Designing a nanobody against the sulfur reduction protein DsrE

A glutamine at the end of a helix stands out in this site on the sulfur reduction protein DsrE from Bacteroidota, with acidic residues on either side and a stretch of strands nearby. The binder is a nanobody (VHH). All structures and binding effects described here are computed predictions, not laboratory measurements.

Target sequence: MKNLIVLVMALFVASSSSAQEQPIKVVFDVTSANADVHRSAARHLRLMSESYPDSEFEMVIYSSAYSMVDNNSSAAGETLRDIIQNENVSIVVCENTLKRNKKGKDDLIPGVTTVPDGIYEIVAKQQLGWGYIKEGK

Starting nanobody: EVQLVESGGGLVQPGRSLTLSCAASGFTIKNYWMGWYRQAPGKQRELVAAIVAEYTRYADSVKGRFTISRDNAKNSIYLQMNSLRPEDTALYYCARKIYEEGRKSFVWGQGTQVTVSS

Structure prediction before any mutation:
């Protein structure tokens, strides 16, 4: 005779699920030369990275956006210098964008790094499951 | 090749001070994100302090007691640790944040042990 033993496990789910948000990863895409776009993009990066310290945020600057990360002329420089210290923030500029502007790594806001190709970087991050936000007007 | 070598760890009594050093080679630390991490036995590694140019950030547990600094001429960063407590006991690591193959990653040193006890 087969005896069927039914084990009923009571699953207790913690009621504090609002304190356990799932970490997200976001890539921000900046191509505009517009200083107002640079300021708003930096504000979004600050707000998101500070609100979600366990999440990851990357901002990719390419195309016409070089001035956003120029050490001398950035309209968003104060904000970027403050938030680039955050472990969960990465600010990267496309190497082709640097070359076209006749700039090098020493011209960048300290802590800004480079990627070979901004378009490739954006697509690669999306293929890794990062959320995508285009910054523009 | 890129290397980070920590030094200055040791055994100290509570309330005393210690200075950690991290000498970098294979790259110039100017304008890079650099940081100090620590790992206590049985705990996850945690950020203690970070520096980019003149801007710094500290873990809440060390604010007002620890100071990170940078000397570009010596290609080194430092951690001045004042008013040490037993809970500061850990293996301390120097780190550089890098971007490699489209991913954030870190270059780590081997660590220097700090032990705070009576």
């Amino acid at each position: 005779m087969k005896n069927l033993i039914v084990l009923v496990m009571a699953l207790f789910v913690a009621s504090s699920s609002s304190a356990q948000e799932q970490p997200i990863k976001v890539v921000f895409d900046v191509t505009s030369a517009n200083a107002d776009v640079h300021r708003s993009a930096a504000r979004h990066l600050r707000l998101m990275s500070e609100s979600y310290p366990d999440s990851e945020f990357e901002m990719v600057i390419y195309s016409s956006a070089y001035s956003m990360v120029d050490n001398n002329s950035s309209a968003a420089g104060e904000t970027l210098r403050d938030i680039i210290q955050n472990e969960n923030v990465s600010i990267v500029v496309c190497e082709n964008t640097l070359k076209r502007n006749k700039k090098g790594k020493d011209d960048l806001i300290p802590g800004v790094t480079t990627v070979p190709d901004g378009i490739y970087e954006i697509v690669a991050k999306q293929q890794l499951g990062w959320g995508y936000i285009k910054e523009g007007k | 090749e890129v290397q980070l070598v920590e030094s200055g760890g040791g055994l100290v009594q509570p309330g005393r001070s210690l200075t950690l050093s991290c000498a970098a080679s294979g790259f110039t630390i100017k304008n890079y994100w650099m940081g100090w991490y620590r790992q206590a036995p049985g705990k996850q590694r945690e950020l203690v302090a970070a520096i980019v140019a003149e801007y710094t950030r500290y873990a809440d547990s060390v604010k007002g007691r620890f100071t990170i600094s940078r000397d570009n001429a010596k290609n080194s960063i430092y951690l001045q640790m004042n008013s040490l407590r037993p809970e500061d006991t850990a293996l301390y690591y120097c780190a550089r944040k890098i971007y490699e193959e489209g991913r954030k990653s870190f270059v780590w040193g081997q660590g220097t042990q700090v032990t705070v006890s009576s």

Numbering runs sequentially along each chain and follows no antibody scheme. In the starting model, that glutamine, target Q85, is surrounded by the nanobody's W33 in CDR1 and V52, Y55, T56 and R57 in CDR2. Framework Y37 meets target E87 in the adjoining loop, while CDR3 reaches from that loop across the strands. Each mutant is made from the running best and compared with it, beginning with this design. Mutations always refer to the nanobody.

Q: What does R57Y in CDR2 do?

A: Predicted affinity decreases. The arginine lies against target Q85 and N86 and hydrogen bonds to N86, whereas the tyrosine mutant cannot be placed reliably on the target. A bulky ring may fit poorly at this helix end. The starting design stays.

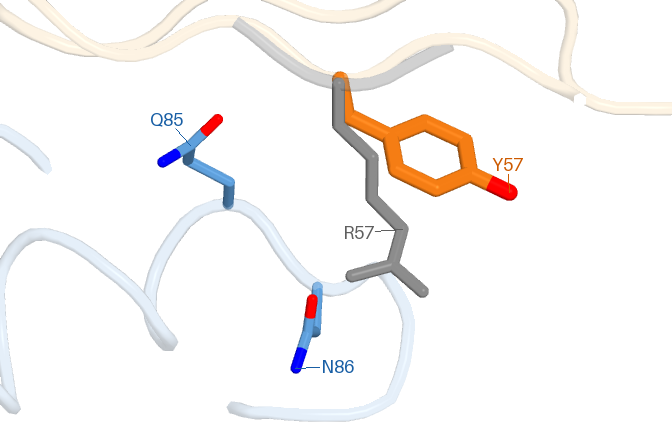
R57Y laid onto the earlier pose near target Q85 and N86, with the old side chain gray, the new one orange and target residues blue. Each close-up shows one of several predicted models, with close polar atoms joined by dashes; only those that persist from model to model count as bonds in the text.

Q: How does K104R in CDR3 compare?

A: It scores above the start and becomes the running best. Lysine forms a salt bridge with target E56 and a hydrogen bond to the E87 backbone. Arginine keeps the backbone bond and, in this model, rests against E56 instead, while nanobody W33 gains contact with E87. The broader guanidinium group may fit this acidic patch more closely.

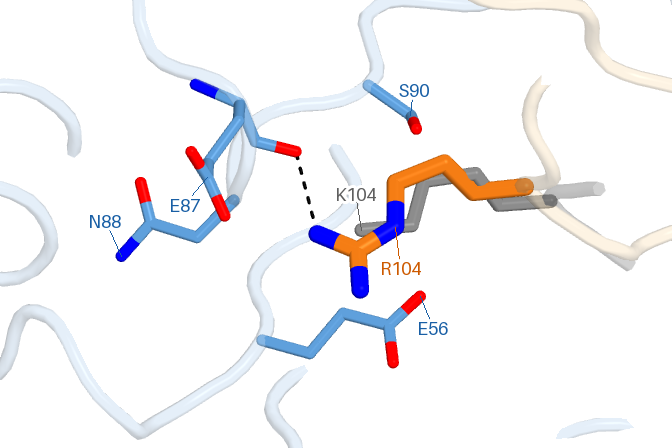
K104R beside target E56, E87, N88 and S90.

Q: What follows from Y32E in CDR1 together with Y55R in CDR2?

A: Predicted affinity increases greatly, and both mutations are carried forward. Position 32 has no lasting contact with the target before or after. At 55, arginine preserves the tyrosine's packing against target R81 and Q85 and adds salt bridges to E78 and D82 on the same helix. This charge pairing is the likelier explanation, although neither mutation is tested alone.

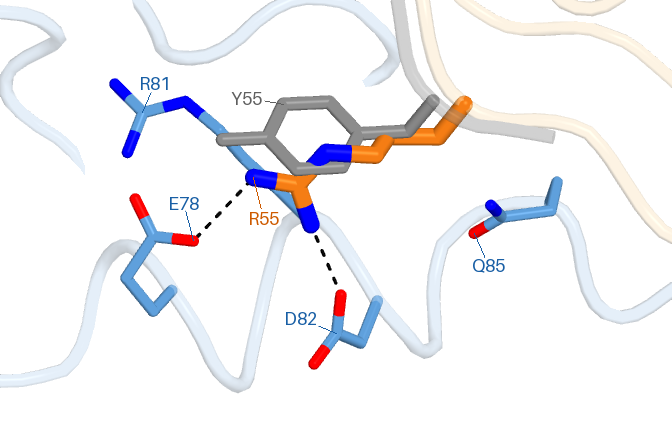
Y55R with target E78, R81, D82 and Q85.

Q: What is the effect of Y99H in CDR3?

A: It is predicted to improve binding and is kept. In the running best, tyrosine lies on target strand residues E58, S90, V92 and T113. Histidine covers V92, T113 and V115 and hydrogen bonds to E121. The smaller ring seems to settle differently, keeping a flat face on the strands while reaching a polar partner.

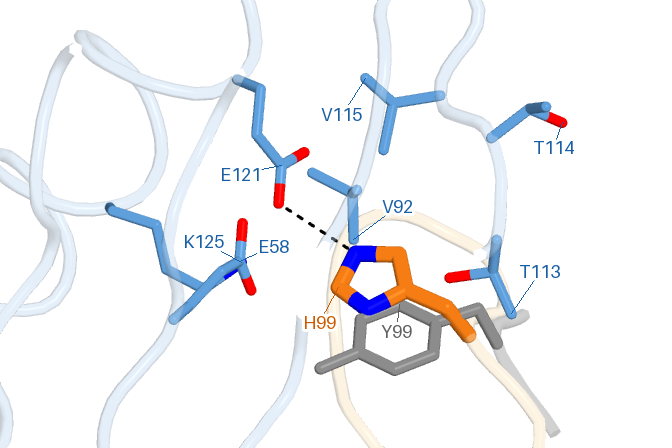
Y99H among target E58, V92, T113, V115 and E121.

Q: With those mutations in place, what does the reversal R104K do?

A: Predicted affinity is about the same, and R104 stays. Both side chains form a salt bridge with target E56 here. Lysine lacks the hydrogen bond to the E87 backbone, and nanobody R57 loses its bond to target N86, but the shared positive charge appears sufficient in this setting.

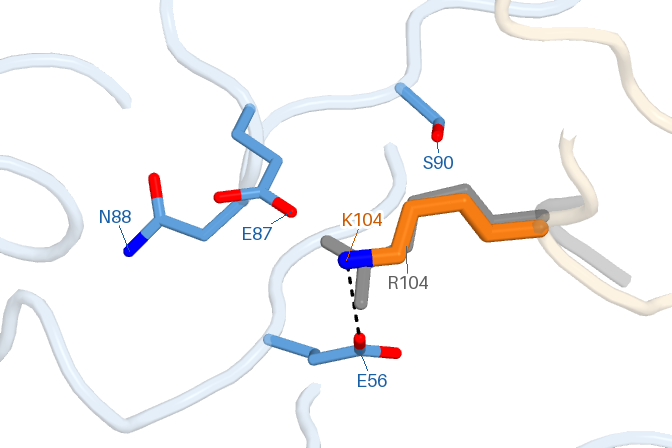
R104K near target E56, E87, N88 and S90.

Q: How does N31I in CDR1 fare?

A: It scores below the running best. Isoleucine, like asparagine, touches target P110 and makes a main-chain hydrogen bond with G111, so the local contacts do not explain the result. Elsewhere, nanobody W33 and K97 lose contacts with target E87, while T56 and H99 gain hydrogen bonds to target Q85 and E58.

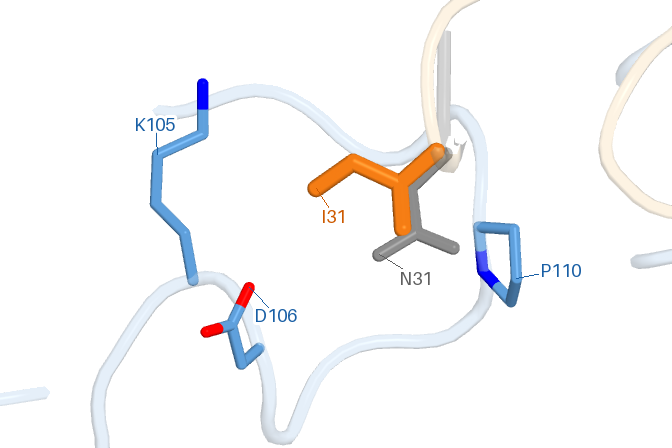
N31I beside target K105, D106 and P110.

Q: What happens with R55K in CDR2?

A: Predicted affinity is lower, so arginine remains. Lysine keeps the salt bridge to target D82 and the contact with R81, but gives up the bridge to E78 and the packing on Q85. Arginine's longer reach and wider charged end probably let it span the helix's acidic residues as lysine cannot.

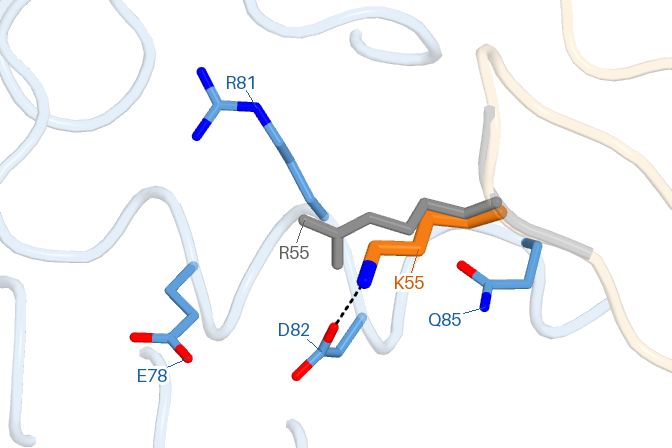
R55K with target E78, R81, D82 and Q85.

Q: What comes of changing all three CDRs with N31Y, R57N and R104N?

A: The mutant is inferior by the score. Y31 keeps the main-chain bond to target G111 but leans on D106 instead of P110. N57 only grazes target Q85 and N86, losing arginine's hydrogen bonds to N86 and the D82 backbone. N104 bonds to target S90 in place of the E56 salt bridge and the E87 backbone bond. Losing positive charge against an acidic surface may matter, but the effects cannot be separated.

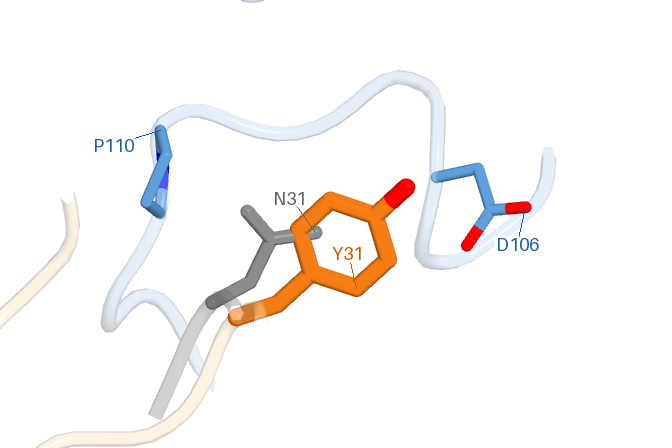
N31Y near target D106 and P110.

Q: Where does K97P in CDR3 rank?

A: It scores far below the running best. Lysine hydrogen bonds to the target backbone at N86, E87 and V89, as suits an amino group facing a loop's carbonyl oxygens. Proline has no such donor and makes no stable contact, and nanobody R55 also loses its bridge to target D82. Besides removing an anchor, proline may distort the base of CDR3.

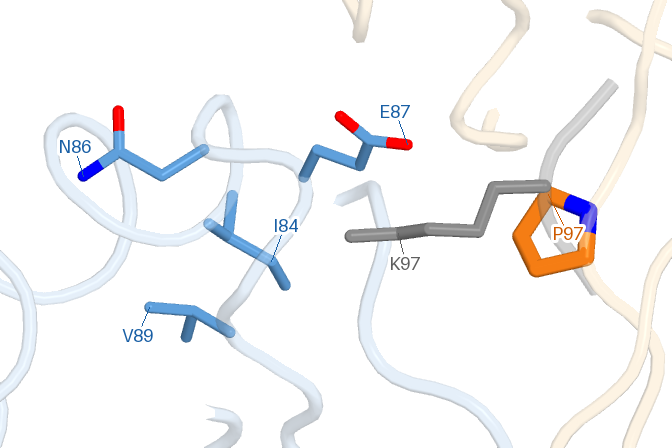
K97P with target I84, N86, E87 and V89.

Q: What do V52W and R55S in CDR2 do alongside K97L in CDR3?

A: Predicted affinity decreases sharply, and no dependable binding arrangement emerges. Tryptophan may be too large for valine's place among target I84, Q85 and P110. Serine cannot reproduce the salt bridges to the target helix, and leucine's side chain cannot hydrogen bond to the loop backbone. Any of these could contribute.

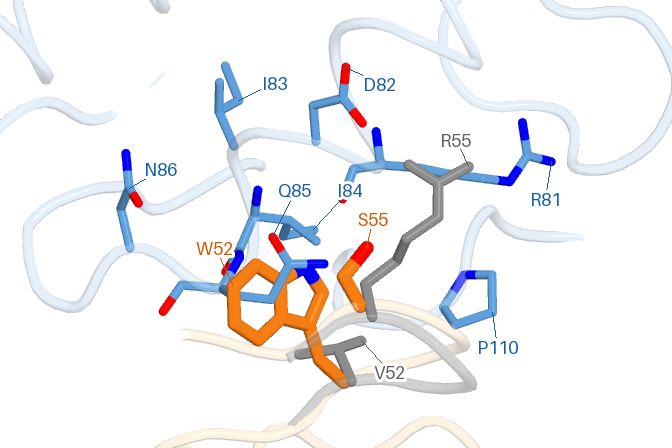
V52W and R55S laid onto the earlier pose, near target R81, D82, I84, Q85 and P110.

Q: How does the CDR3 pair H99N and R104Y perform?

A: It is predicted to impair binding severely. N99 hydrogen bonds to target T113 but loses histidine's packing on the strands and its bond to E121. Y104 rests on target S90, without arginine's links to E56 and E87. Nanobody R55 also loses its bridge to target D82. Removing a ring at one position and a charge at the other plausibly loosens CDR3, in unknown shares.

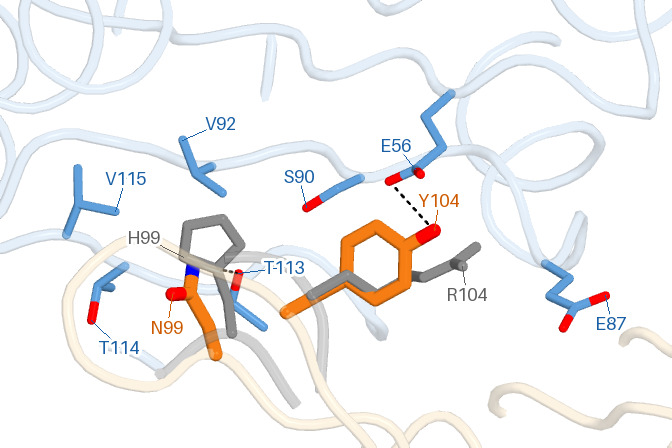
H99N and R104Y among target E56, E87, S90, V92 and T113.

Q: What about R55L in CDR2 with H99N and G102Y in CDR3?

A: Predicted affinity is lower, and none of the three is kept. L55 still lies against target R81 and Q85 but cannot form salt bridges. N99 retains the bond to target E121 without the strand packing. Y102 keeps the backbone bond to target K125 and adds contact with P116, Y120 and A124. Whatever that added surface offers, it apparently does not offset the losses.

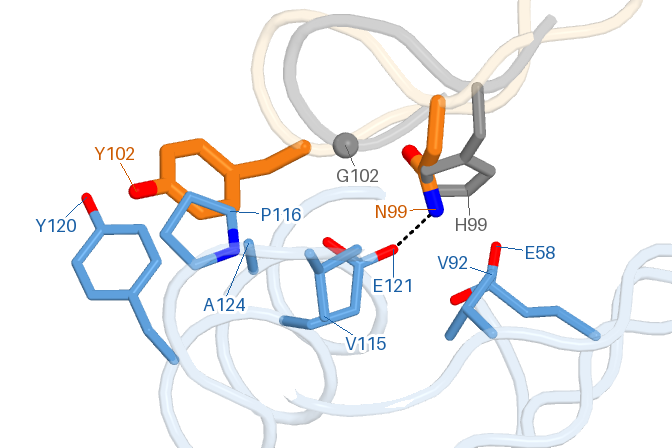
H99N and G102Y with target V92, V115, P116, Y120, E121 and A124.

Q: What results from V52T and R57S in CDR2 with H99F in CDR3?

A: This mutant is superior by the score and becomes the running best. T52, similar to valine in size, stays against target I84 and P110 and adds hydrogen bonding to Q85. S57 touches target Q85 but gives up arginine's bonds to D82 and N86. F99 loses the bond to target E121 while spreading over E58 and S90 as well as V92, T113 and V115. Broader ring packing and the new hydroxyl at 52 could both help, but no single mutation can be credited.

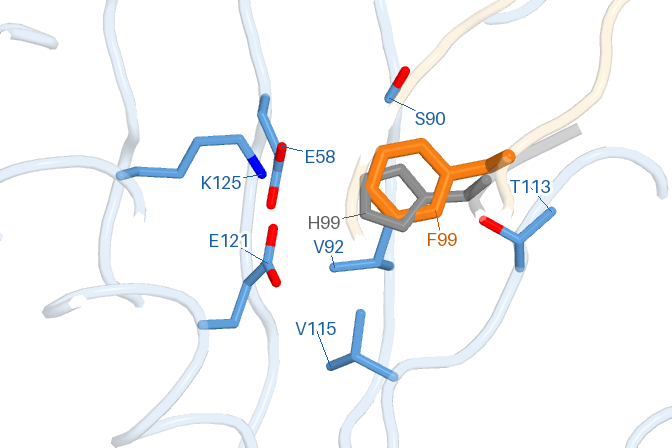
H99F among target E58, S90, V92, T113, V115 and E121.

Q: How do R55W in CDR2 and R104L in CDR3 affect this design?

A: Predicted affinity is far lower, and the mutant's position on the target is uncertain. In the running best, R55 pairs with target E78 and D82, while R104 pairs with target E56 and hydrogen bonds to N88 and the E87 backbone. Hydrophobic replacements remove both charges, which probably accounts for the drop.

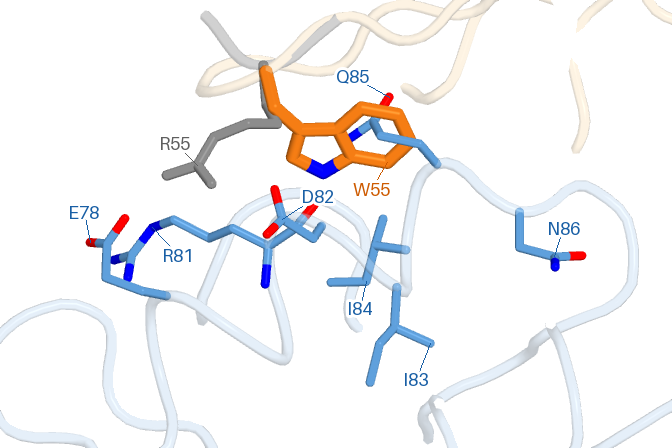
R55W laid onto the earlier pose beside target E78, R81, D82 and Q85.

Q: What does R104L do by itself?

A: It also scores far below the running best, again without a trustworthy model of the complex. This mutation is therefore enough for a large predicted loss, which leaves the effect of R55W unknown. Leucine presumably offers little to a target patch made of E56, N88 and the E87 backbone.

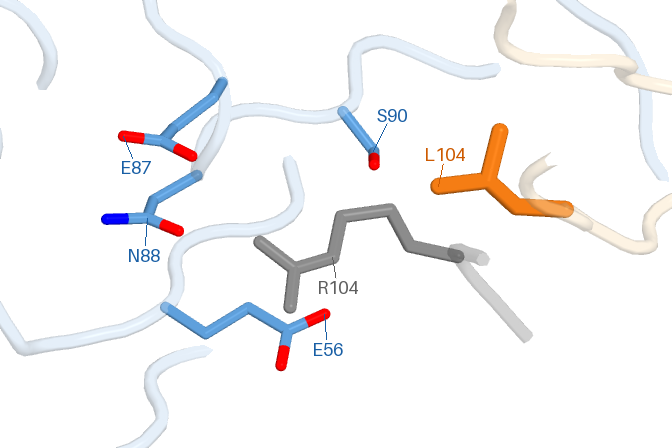
R104L laid onto the earlier pose near target E56, E87, N88 and S90.

Q: What is the outcome of S57D in CDR2 with F99S and R104Y in CDR3?

A: Predicted affinity decreases steeply, with no reliable placement from which to read new contacts. Aspartate would bring negative charge near target Q85 and its acidic neighbours, serine removes the ring that covers the strands, and tyrosine cannot form the salt bridge to target E56. Each is a plausible cause.

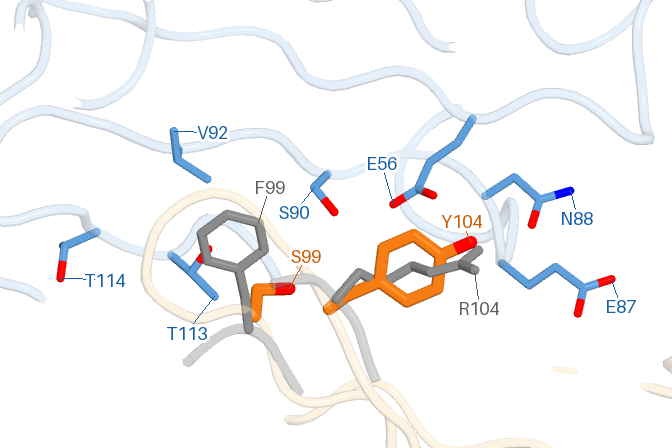
R104Y and F99S laid onto the earlier pose with target E56, E87, S90, V92 and T113.

Q: How does R104K fare now that T52, S57 and F99 are present?

A: It is predicted to impair binding greatly, so R104 is retained. The mutant has no convincing docked arrangement, although the same exchange is neutral in the earlier background. Arginine here combines its salt bridge and packing at target E56 with hydrogen bonds to E87 and N88, a network lysine may be unable to sustain. The contacts do not fully explain why the background matters so much.

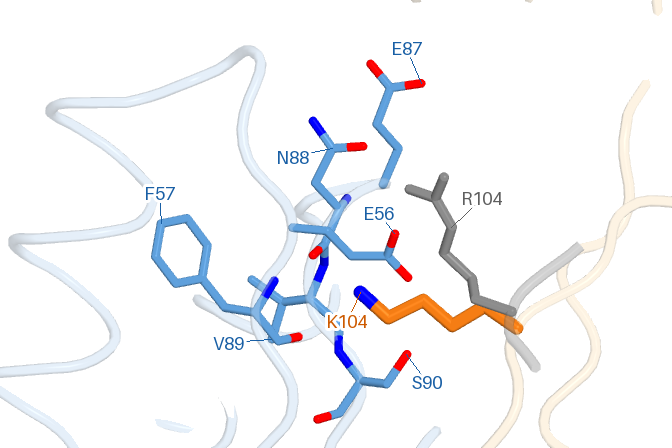
R104K laid onto the earlier pose beside target E56, E87, N88 and S90.

The overall best design carries Y32E, V52T, Y55R, R57S, Y99F and K104R relative to the start. Its predicted affinity is far higher than the starting design's, and its interface is modelled with confidence.

Final nanobody: EVQLVESGGGLVQPGRSLTLSCAASGFTIKNEWMGWYRQAPGKQRELVAAITAERTSYADSVKGRFTISRDNAKNSIYLQMNSLRPEDTALYYCARKIFEEGRRSFVWGQGTQVTVSS

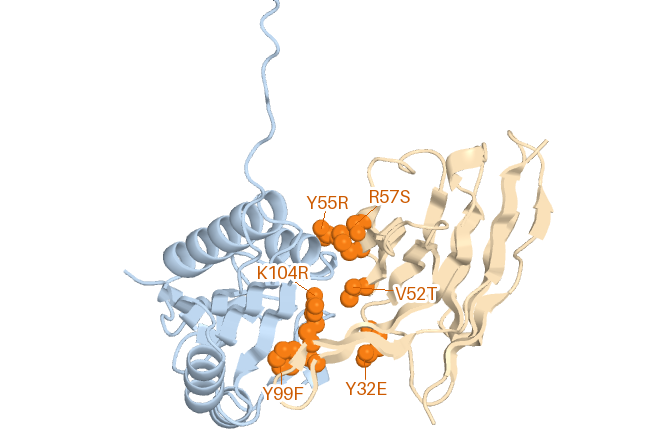
The whole final complex, with the target pale blue, the nanobody pale orange and side chains that differ from the start as orange spheres.

The predictions favor a binder that places positive side chains at specific points along this acidic surface. Arginine at 55 spans target E78 and D82, lysine at 97 donates hydrogen bonds to the target backbone at N86 and V89, and arginine at 104 links target E56 to the loop at E87 and N88. Shape seems to matter along with charge, since lysine scores below arginine at 55 and at best matches it at 104.

They also favor a flat ring at 99 over target V92, T113 and V115. Histidine scores above tyrosine there, and phenylalanine belongs to the best combination. Around target Q85, that design uses W33 with small polar residues at 52 and 57, though those two are supported only jointly with F99. Nanobody Y37, L47 and F106 gather around target E87, and asparagine is preferred to isoleucine at 31, next to target P110.

The clearest things to avoid, by these predictions, are proline at 97, leucine at 104 and tyrosine at 57, along with lysine at 104 in the final design. Combined mutants also argue, less directly, against uncharged residues at 55, other neutral residues at 97 or 104, a bulky residue at 52 and small polar replacements for the ring at 99.